HigA is a bacterial antitoxin, the antidote protein of a toxin–antitoxin addiction module, here from Pseudomonadota. Its site was a mostly helical surface, with hydrophobic side chains bordered by acidic residues, a short loop and the N-terminal segment.

Target sequence: MKNLEALHPGMVLKTMFLEPLKLSVYRVAKDIHVPQTRLSQIIAGERAITPDTALRLSKYFGLEEIFWLELQAVYDLAKQKALMKEELDAIQPFQPKNL

The starting minibinder, 87 residues long: EEEEEADEEFETFKQLLRILLRAYKKRGRRFSVKIAIEAVRKLGKYYAKNNGDGDENYERVNRLADYFISLIKKVDKRRKKKKKKKQ

Modelled complex:
């Protein structure tokens, strides 16, 4: 579970964009017109990237629109699988007969 | 059976790196090769932090990070050749 924090989209935002480009959370939040606390919570791993924020960040950094949502989905599924492993293991895949 | 949690985390890390590589290939002007390598190593270290050195999961995470770094370097090498040919 603790290893999943490194995979949060906020960690990618911090390590691949803010730090290398010398951008503050304040500057980015101002430039994309969102509250600074929203970005701070995302970077801390406390808030998910919603479609609204994803579109703003992708436009700002020149990325494909799906980039941030894809990262968020990967993280969300990994987290959910860890929480419900036994329940998922109890589900048998649909098996059509005569195939 | 219970080693499946570590395998799932490794597959998740692999998916994340694939997404990053795709973005680097398309938008590499905003990613220097140095920054991309540094980011992959940082993410690998954060992912492996609780496994310690010598752990089998830690080693495979580092191998995967090294592999993606090699792919990033190949993309950068092709870009450098393209720029020199246009001079």
């Amino acid at each position: 579970m603790k290893n999943l924090e490194a995979l949060h989209p906020g960690m990618v935002l911090k390590t691949m964009f803010l730090e290398p480009l010398k951008l503050s959370v304040y500057r980015v939040a101002k430039d994309i017109h969102v509250p600074q606390t929203r970005l701070s919570q995302i970077i801390a791993g406390e808030r998910a990237i919603t479609p609204d924020t994803a579109l703003r960040l992708s436009k700002y950094f020149g990325l494909e629109e799906i980039f941030w949502l894809e990262l968020q989905a990967v993280y969300d599924l990994a987290k959910q699988k860890a929480l419900m492993k036994e329940e998922l293991d109890a589900i048998q895949p649909f098996q059509p007969k005569n195939l | 059976e219970e080693e499946e949690e570590a395998d799932e985390e490794f597959e998740t890390f692999k998916q994340l790196l694939r997404i990053l590589l795709r973005a680097y290939k398309k938008r590499g002007r905003r990613f220097s090769v140095k920054i991309a390598i540094e980011a992959v190593r940082k993410l690998g270290k954060y992912y492996a932090k609780n496994n310690g050195d010598g752990d089998e999961n830690y080693e495979r995470v580092n191998r995967l990070a090294d592999y993606f770094i090699s792919l990033i370097k190949k993309v950068d090498k092709r870009r450098k050749k393209k720029k020199k040919k246009k001079q």

All structures and binding effects described here were computed, and none was measured.

In the starting model, the binder's first helix laid Phe13 and Leu16 against target Leu7, and Ile19, Leu20 and Ala23 against target Phe67. The following loop hydrogen-bonded to the backbone of target Phe61 and Gly62, while the second helix ran past target Pro20, Met16 and Asn3.

The first candidate, Tyr47→Phe in the second helix, was predicted to improve on the starting affinity. Tyrosine had touched target Asn3 and Leu7, with a backbone hydrogen bond to Asn3. Phenylalanine lost that bond but kept both neighbours and added target Ala6, suggesting that a fully nonpolar ring suited this patch. This became the current lead.

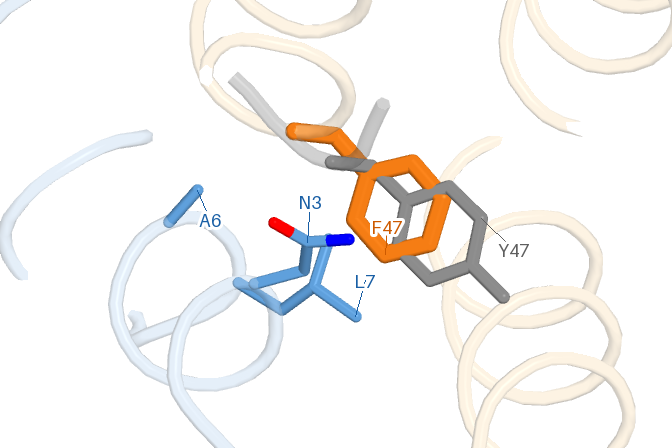
Tyr47→Phe beside target Asn3, Ala6 and Leu7, with the old side chain gray, the new one orange and target residues blue. Here and below, any dashes link polar atoms that lie close in one sampled model; some don't hold up in repeat predictions, and the text doesn't count them.

Introduced into that binder, Asn51→Phe was neutral for modelled binding. This loop position went from grazing target Asn3 to resting against it, while binder Arg27 slipped off target Leu63. A polar partner probably offered the ring little, and the mutation was dropped.

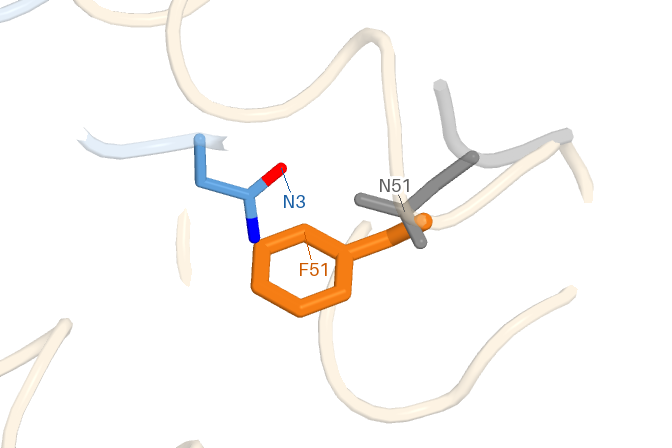
Asn51→Phe beside target Asn3.

Phe13→Ala, Lys26→Asn and Phe47→Leu together were estimated to diminish binding greatly. Both rings had contacted target Leu7, and the lysine had formed a salt bridge with target Glu64. The candidate could not be placed reliably on the target, so blaming the loss of those interactions remained an inference.

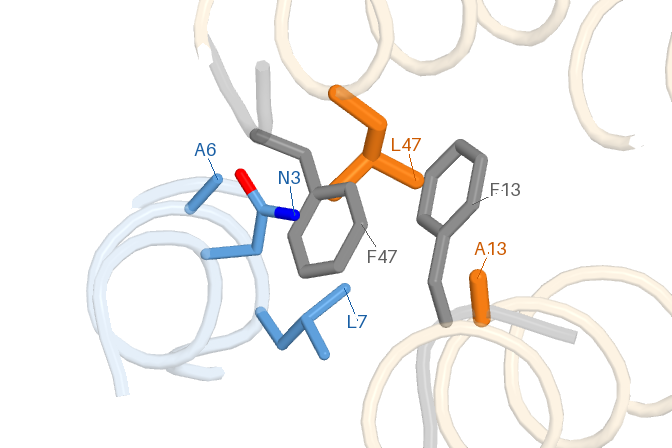
Phe47→Leu and Phe13→Ala with target Asn3, Ala6 and Leu7.

The pair Ile19→Val and Ala39→Val came out as affinity-reducing in the calculation. Val19 still met target Phe67, Glu70 and Leu71, and Val39 still met target Met16, although binder Glu8 lost its salt bridge to target Lys81. Trimming one side chain and enlarging the other may have spoiled the fit.

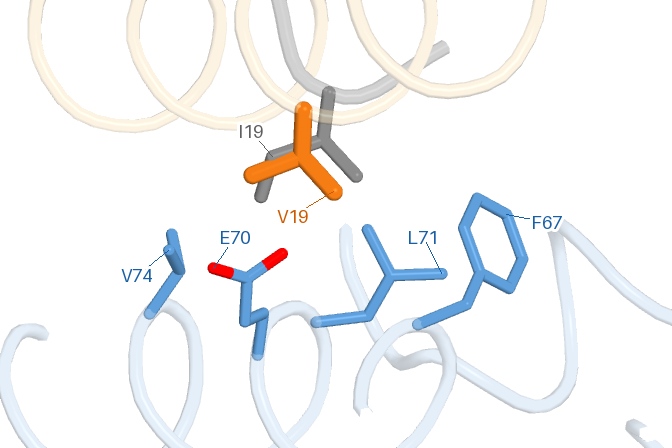
Ile19→Val facing target Phe67, Glu70, Leu71 and Val74.

With Gly28→Ser, Arg30→Thr and Ile35→Met, the modelled binder seemed to hold on more strongly than the current lead. Neither loop position had a steady partner in that lead; now Ser28 met target Gly62, and Thr30 brushed target Leu21 and Phe61. In the second helix, the longer, flexible methionine kept target Pro20 and reached Leu21 too. That wider coverage plausibly outweighed binder Arg27's lost hydrogen bond to target Gly62, and all three mutations were carried forward.

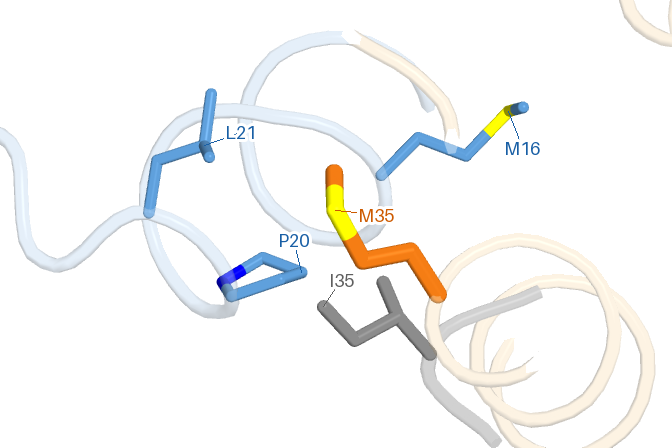
Ile35→Met near target Met16, Pro20 and Leu21.

My read of the prediction for Lys26→Ala with Leu43→Met was a loss in affinity. Alanine still touched target Glu64 but had no charge for the salt bridge, while position 43 kept target Val12 and traded Met11 for Leu7. Either change could have been responsible, and neither was kept.

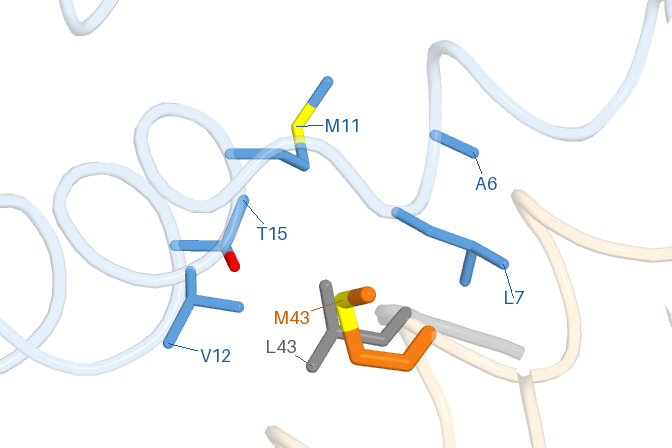
Leu43→Met among target Ala6, Leu7, Met11, Val12 and Thr15.

For Ile19→Leu, Lys26→Arg and Phe47→Asn, computed affinity declined steeply from the current lead. Arginine preserved the salt bridge to target Glu64, but Leu19 lost target Phe67. Asn47 made a backbone hydrogen bond to target Asn3 in place of the ring's packing against Asn3 and Leu7. The two lost hydrophobic contacts looked the likeliest cause.

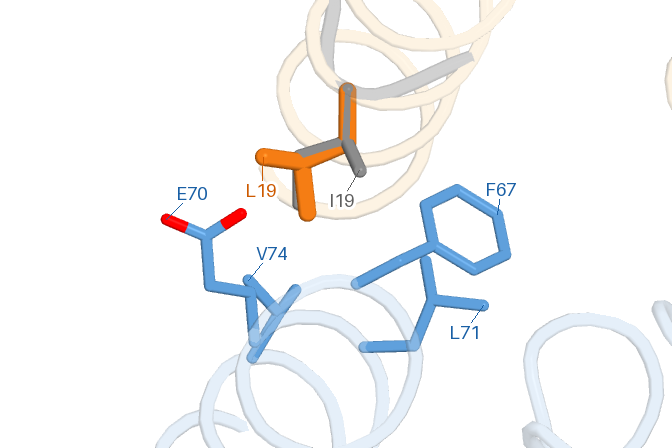
Ile19→Leu facing target Phe67, Glu70, Leu71 and Val74.

Introduced together, Tyr46→Val and Asn51→Phe were an improvement for predicted binding. The binder shifted, and position 46 moved from target Met11 to Ala6, while Phe51 gave up the asparagine's hydrogen bond to target Asn3 and found no lasting partner. Binder Thr12 and Phe13 left target Leu7, but binder Leu16, Met35 and Lys42 gained target Val74, Phe17 and the Thr15 backbone, respectively. The smaller valine may have let the helices settle differently, though it was never tested alone. Both mutations entered the current lead.

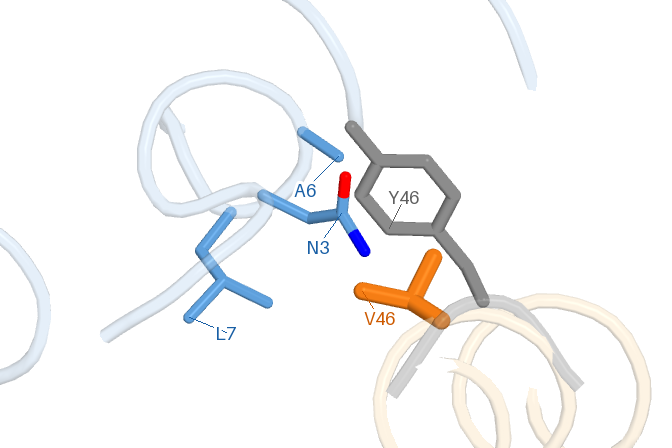
Tyr46→Val near target Asn3, Ala6 and Leu7, with the old binder superimposed on the new pose.

The combination Arg22→Asn, Thr30→Ser and Val46→Asp was estimated to leave binding about unchanged. Position 22 lost salt bridges to target Glu64 and Glu70, and Asp46 only skimmed target Ala6. Ser30 let go of target Leu21 but hydrogen-bonded to the Phe61 backbone. The pose moved again, bringing binder Thr12 onto target Leu4 and Leu7, so gains may have offset losses. The current lead stood.

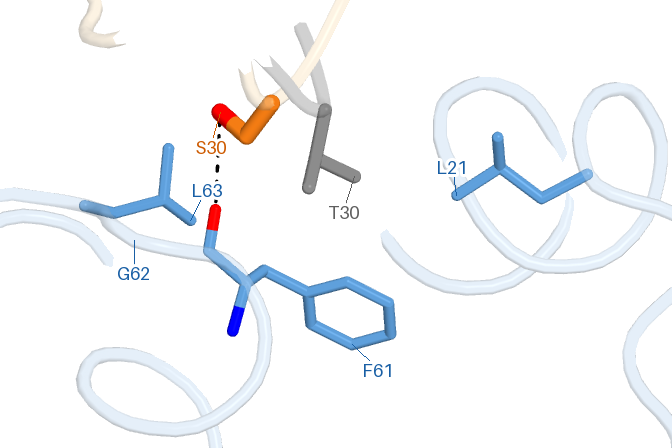
Thr30→Ser beside target Leu21, Phe61, Gly62 and Leu63.

Glu1→Ser with Lys49→Glu registered as affinity-enhancing in the model, and both were kept. The contacts did not explain why: position 1 had no steady partner before or after, and either residue at position 49 merely grazed target Asn3.

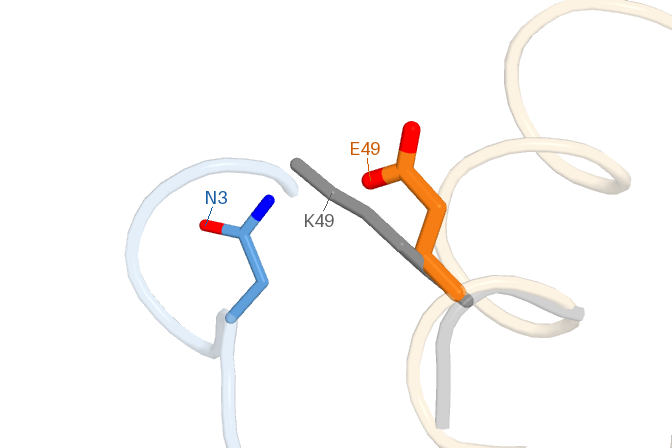
Lys49→Glu near target Asn3.

The candidate carrying Gly44→Ala, Phe68→Tyr and Asp76→Asn appeared, by calculation, to bind about as strongly as the current lead. These positions in the second and third helices made no persistent contact with HigA in either form, and the mutations were set aside.

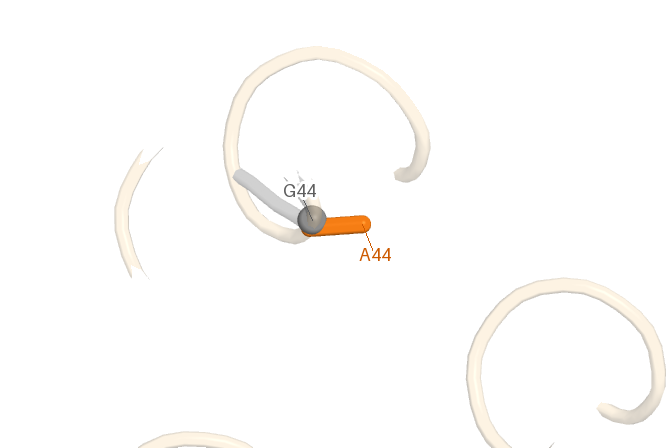
Gly44→Ala, with no target residue close enough to draw.

I read the result for Tyr24→Phe, Asp53→Leu and Gly54→Ser as a large predicted loss in affinity. None engaged the target steadily before or after, yet binder Leu16, Met35 and Lys42 lost their holds on target Val74, Phe17 and Thr15. An indirect effect was possible, since aspartate and glycine often support turns and both sat in a binder loop, but the contacts left the cause open.

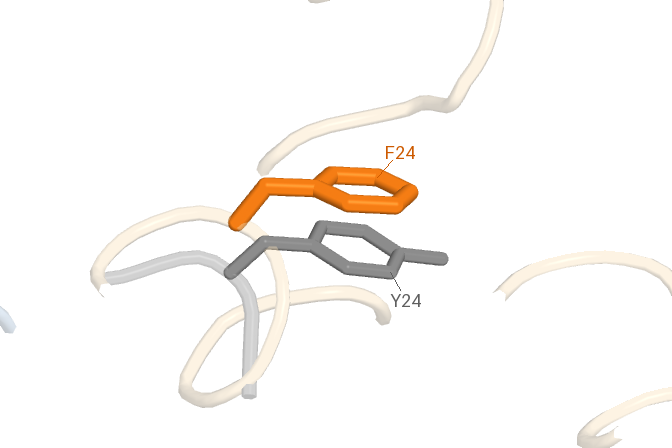
Tyr24→Phe, with no target residue near enough to show.

For Asp7→Glu, expected affinity showed no real departure from the current lead, which stayed in place. The mutation kept the charge at a first-helix position where neither side chain found a regular partner on HigA.

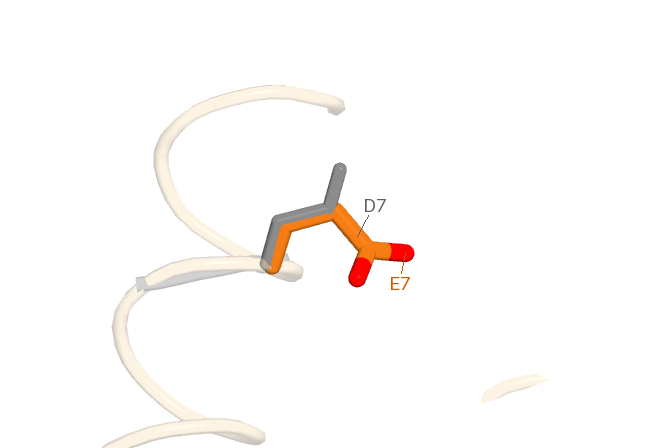
Asp7→Glu, with no target residue within drawing range.

Put into the first helix, Gln15→Glu, Ile19→Val and Leu20→Glu were a severe setback for modelled binding. Glu15 sat more firmly against target Val74, and Val19 kept the isoleucine's partners, but position 20 left target Phe67 for Met16. Binder Arg22 also lost its salt bridge to target Glu64. I suspected the cost of stripping water from a carboxylate at position 20, among hydrophobic neighbours, though that mutation was not isolated.

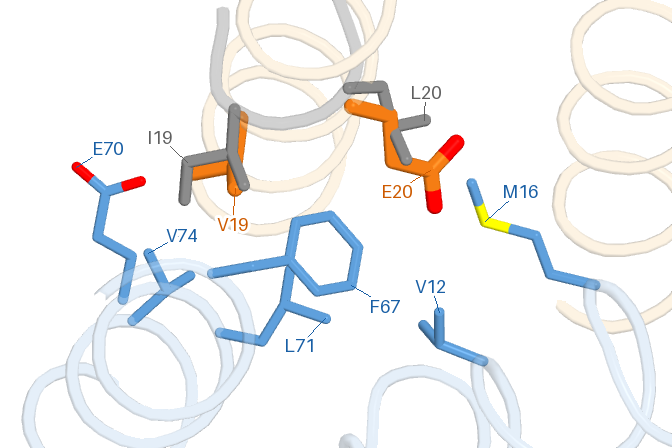
Ile19→Val and Leu20→Glu with target Val12, Met16, Phe67, Glu70, Leu71 and Val74.

The model estimated that Leu16→Trp, Arg22→Glu and Lys26→Gln sharply weakened binding. Where leucine had touched only target Val74, tryptophan also reached Leu7, His8, Pro9, Val12 and Leu71, hydrogen-bonding to the Leu71 backbone. Gln26 stayed against target Glu64, but Glu22 lost the salt bridges to target Glu64 and Glu70. Because an earlier candidate had tolerated losing those bridges, repulsion between acids or crowding by the indole seemed a better explanation.

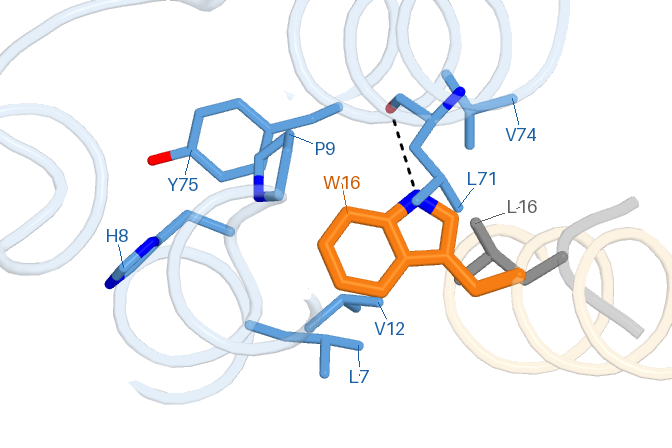
Leu16→Trp among target Leu7, His8, Pro9, Val12, Leu71, Val74 and Tyr75.

Ile19→Val, Phe31→Leu and Ala39→Arg were computed to be strongly affinity-reducing. Val19 again kept the same partners, but Leu31 scarcely reached target Phe17, where the ring had rested, and binder Met35 lost that contact too. Arg39 stayed on target Met16 and added a hydrogen bond to its backbone, apparently too little to pay for thinner packing and a bulky charge on a nonpolar surface.

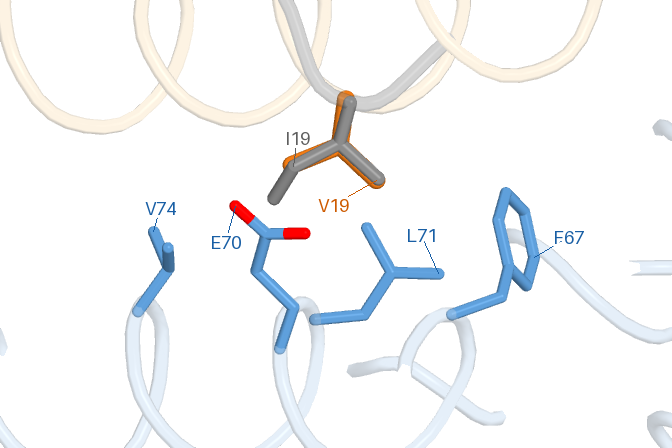
Ile19→Val against target Phe67, Glu70, Leu71 and Val74.

The best design overall was therefore the tenth candidate, carrying Glu1→Ser, Gly28→Ser, Arg30→Thr, Ile35→Met, Tyr46→Val, Tyr47→Phe, Lys49→Glu and Asn51→Phe. It was predicted to bind far better than the starting design, with a confidently modelled interface.

Its sequence: SEEEEADEEFETFKQLLRILLRAYKKRSRTFSVKMAIEAVRKLGKVFAENFGDGDENYERVNRLADYFISLIKKVDKRRKKKKKKKQ

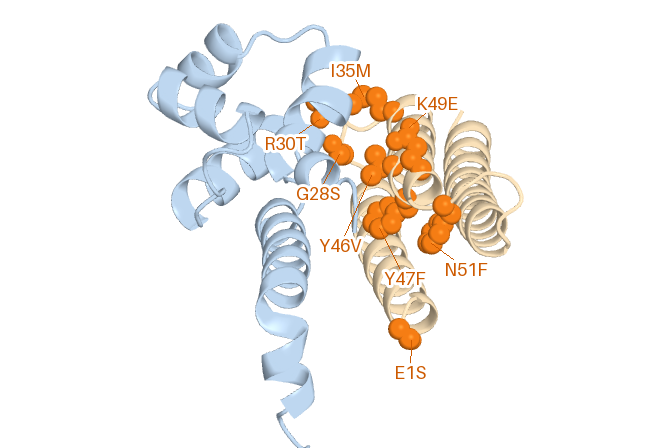
The whole final complex, with the target pale blue, the binder pale orange and side chains that differ from the start as orange spheres.

Overall, the predictions favored a close-fitting hydrophobic face: binder Ile19, Leu20 and Ala23 over target Phe67, binder Leu16 on target Val74, and binder Ala39 and Leu43 on target Met16. They also favored a ring at binder position 31 against target Phe17, a long nonpolar side chain at 35 reaching target Pro20 and Leu21, and a compact residue at 46. Binder Phe47, against target Leu7, was the only gain traced to a single mutation. Around this face, the preferred design used the small polar Ser28 and Thr30 to hydrogen-bond to the backbone of the target's Phe61–Gly62 segment, and set basic residues at 22 and 26 near target Glu64, although Arg22 was replaceable in one combination.

The warnings were less certain, since each came from combined mutations. The predictions argued against shortening or reshaping binder Ile19, removing the rings at 31 or 47, placing charges at 20 or 39, pairing a bulky residue at 16 with an acid at 22, or disturbing Tyr24 together with the loop at 53 and 54. Extra contacts alone were no guarantee of better predicted binding.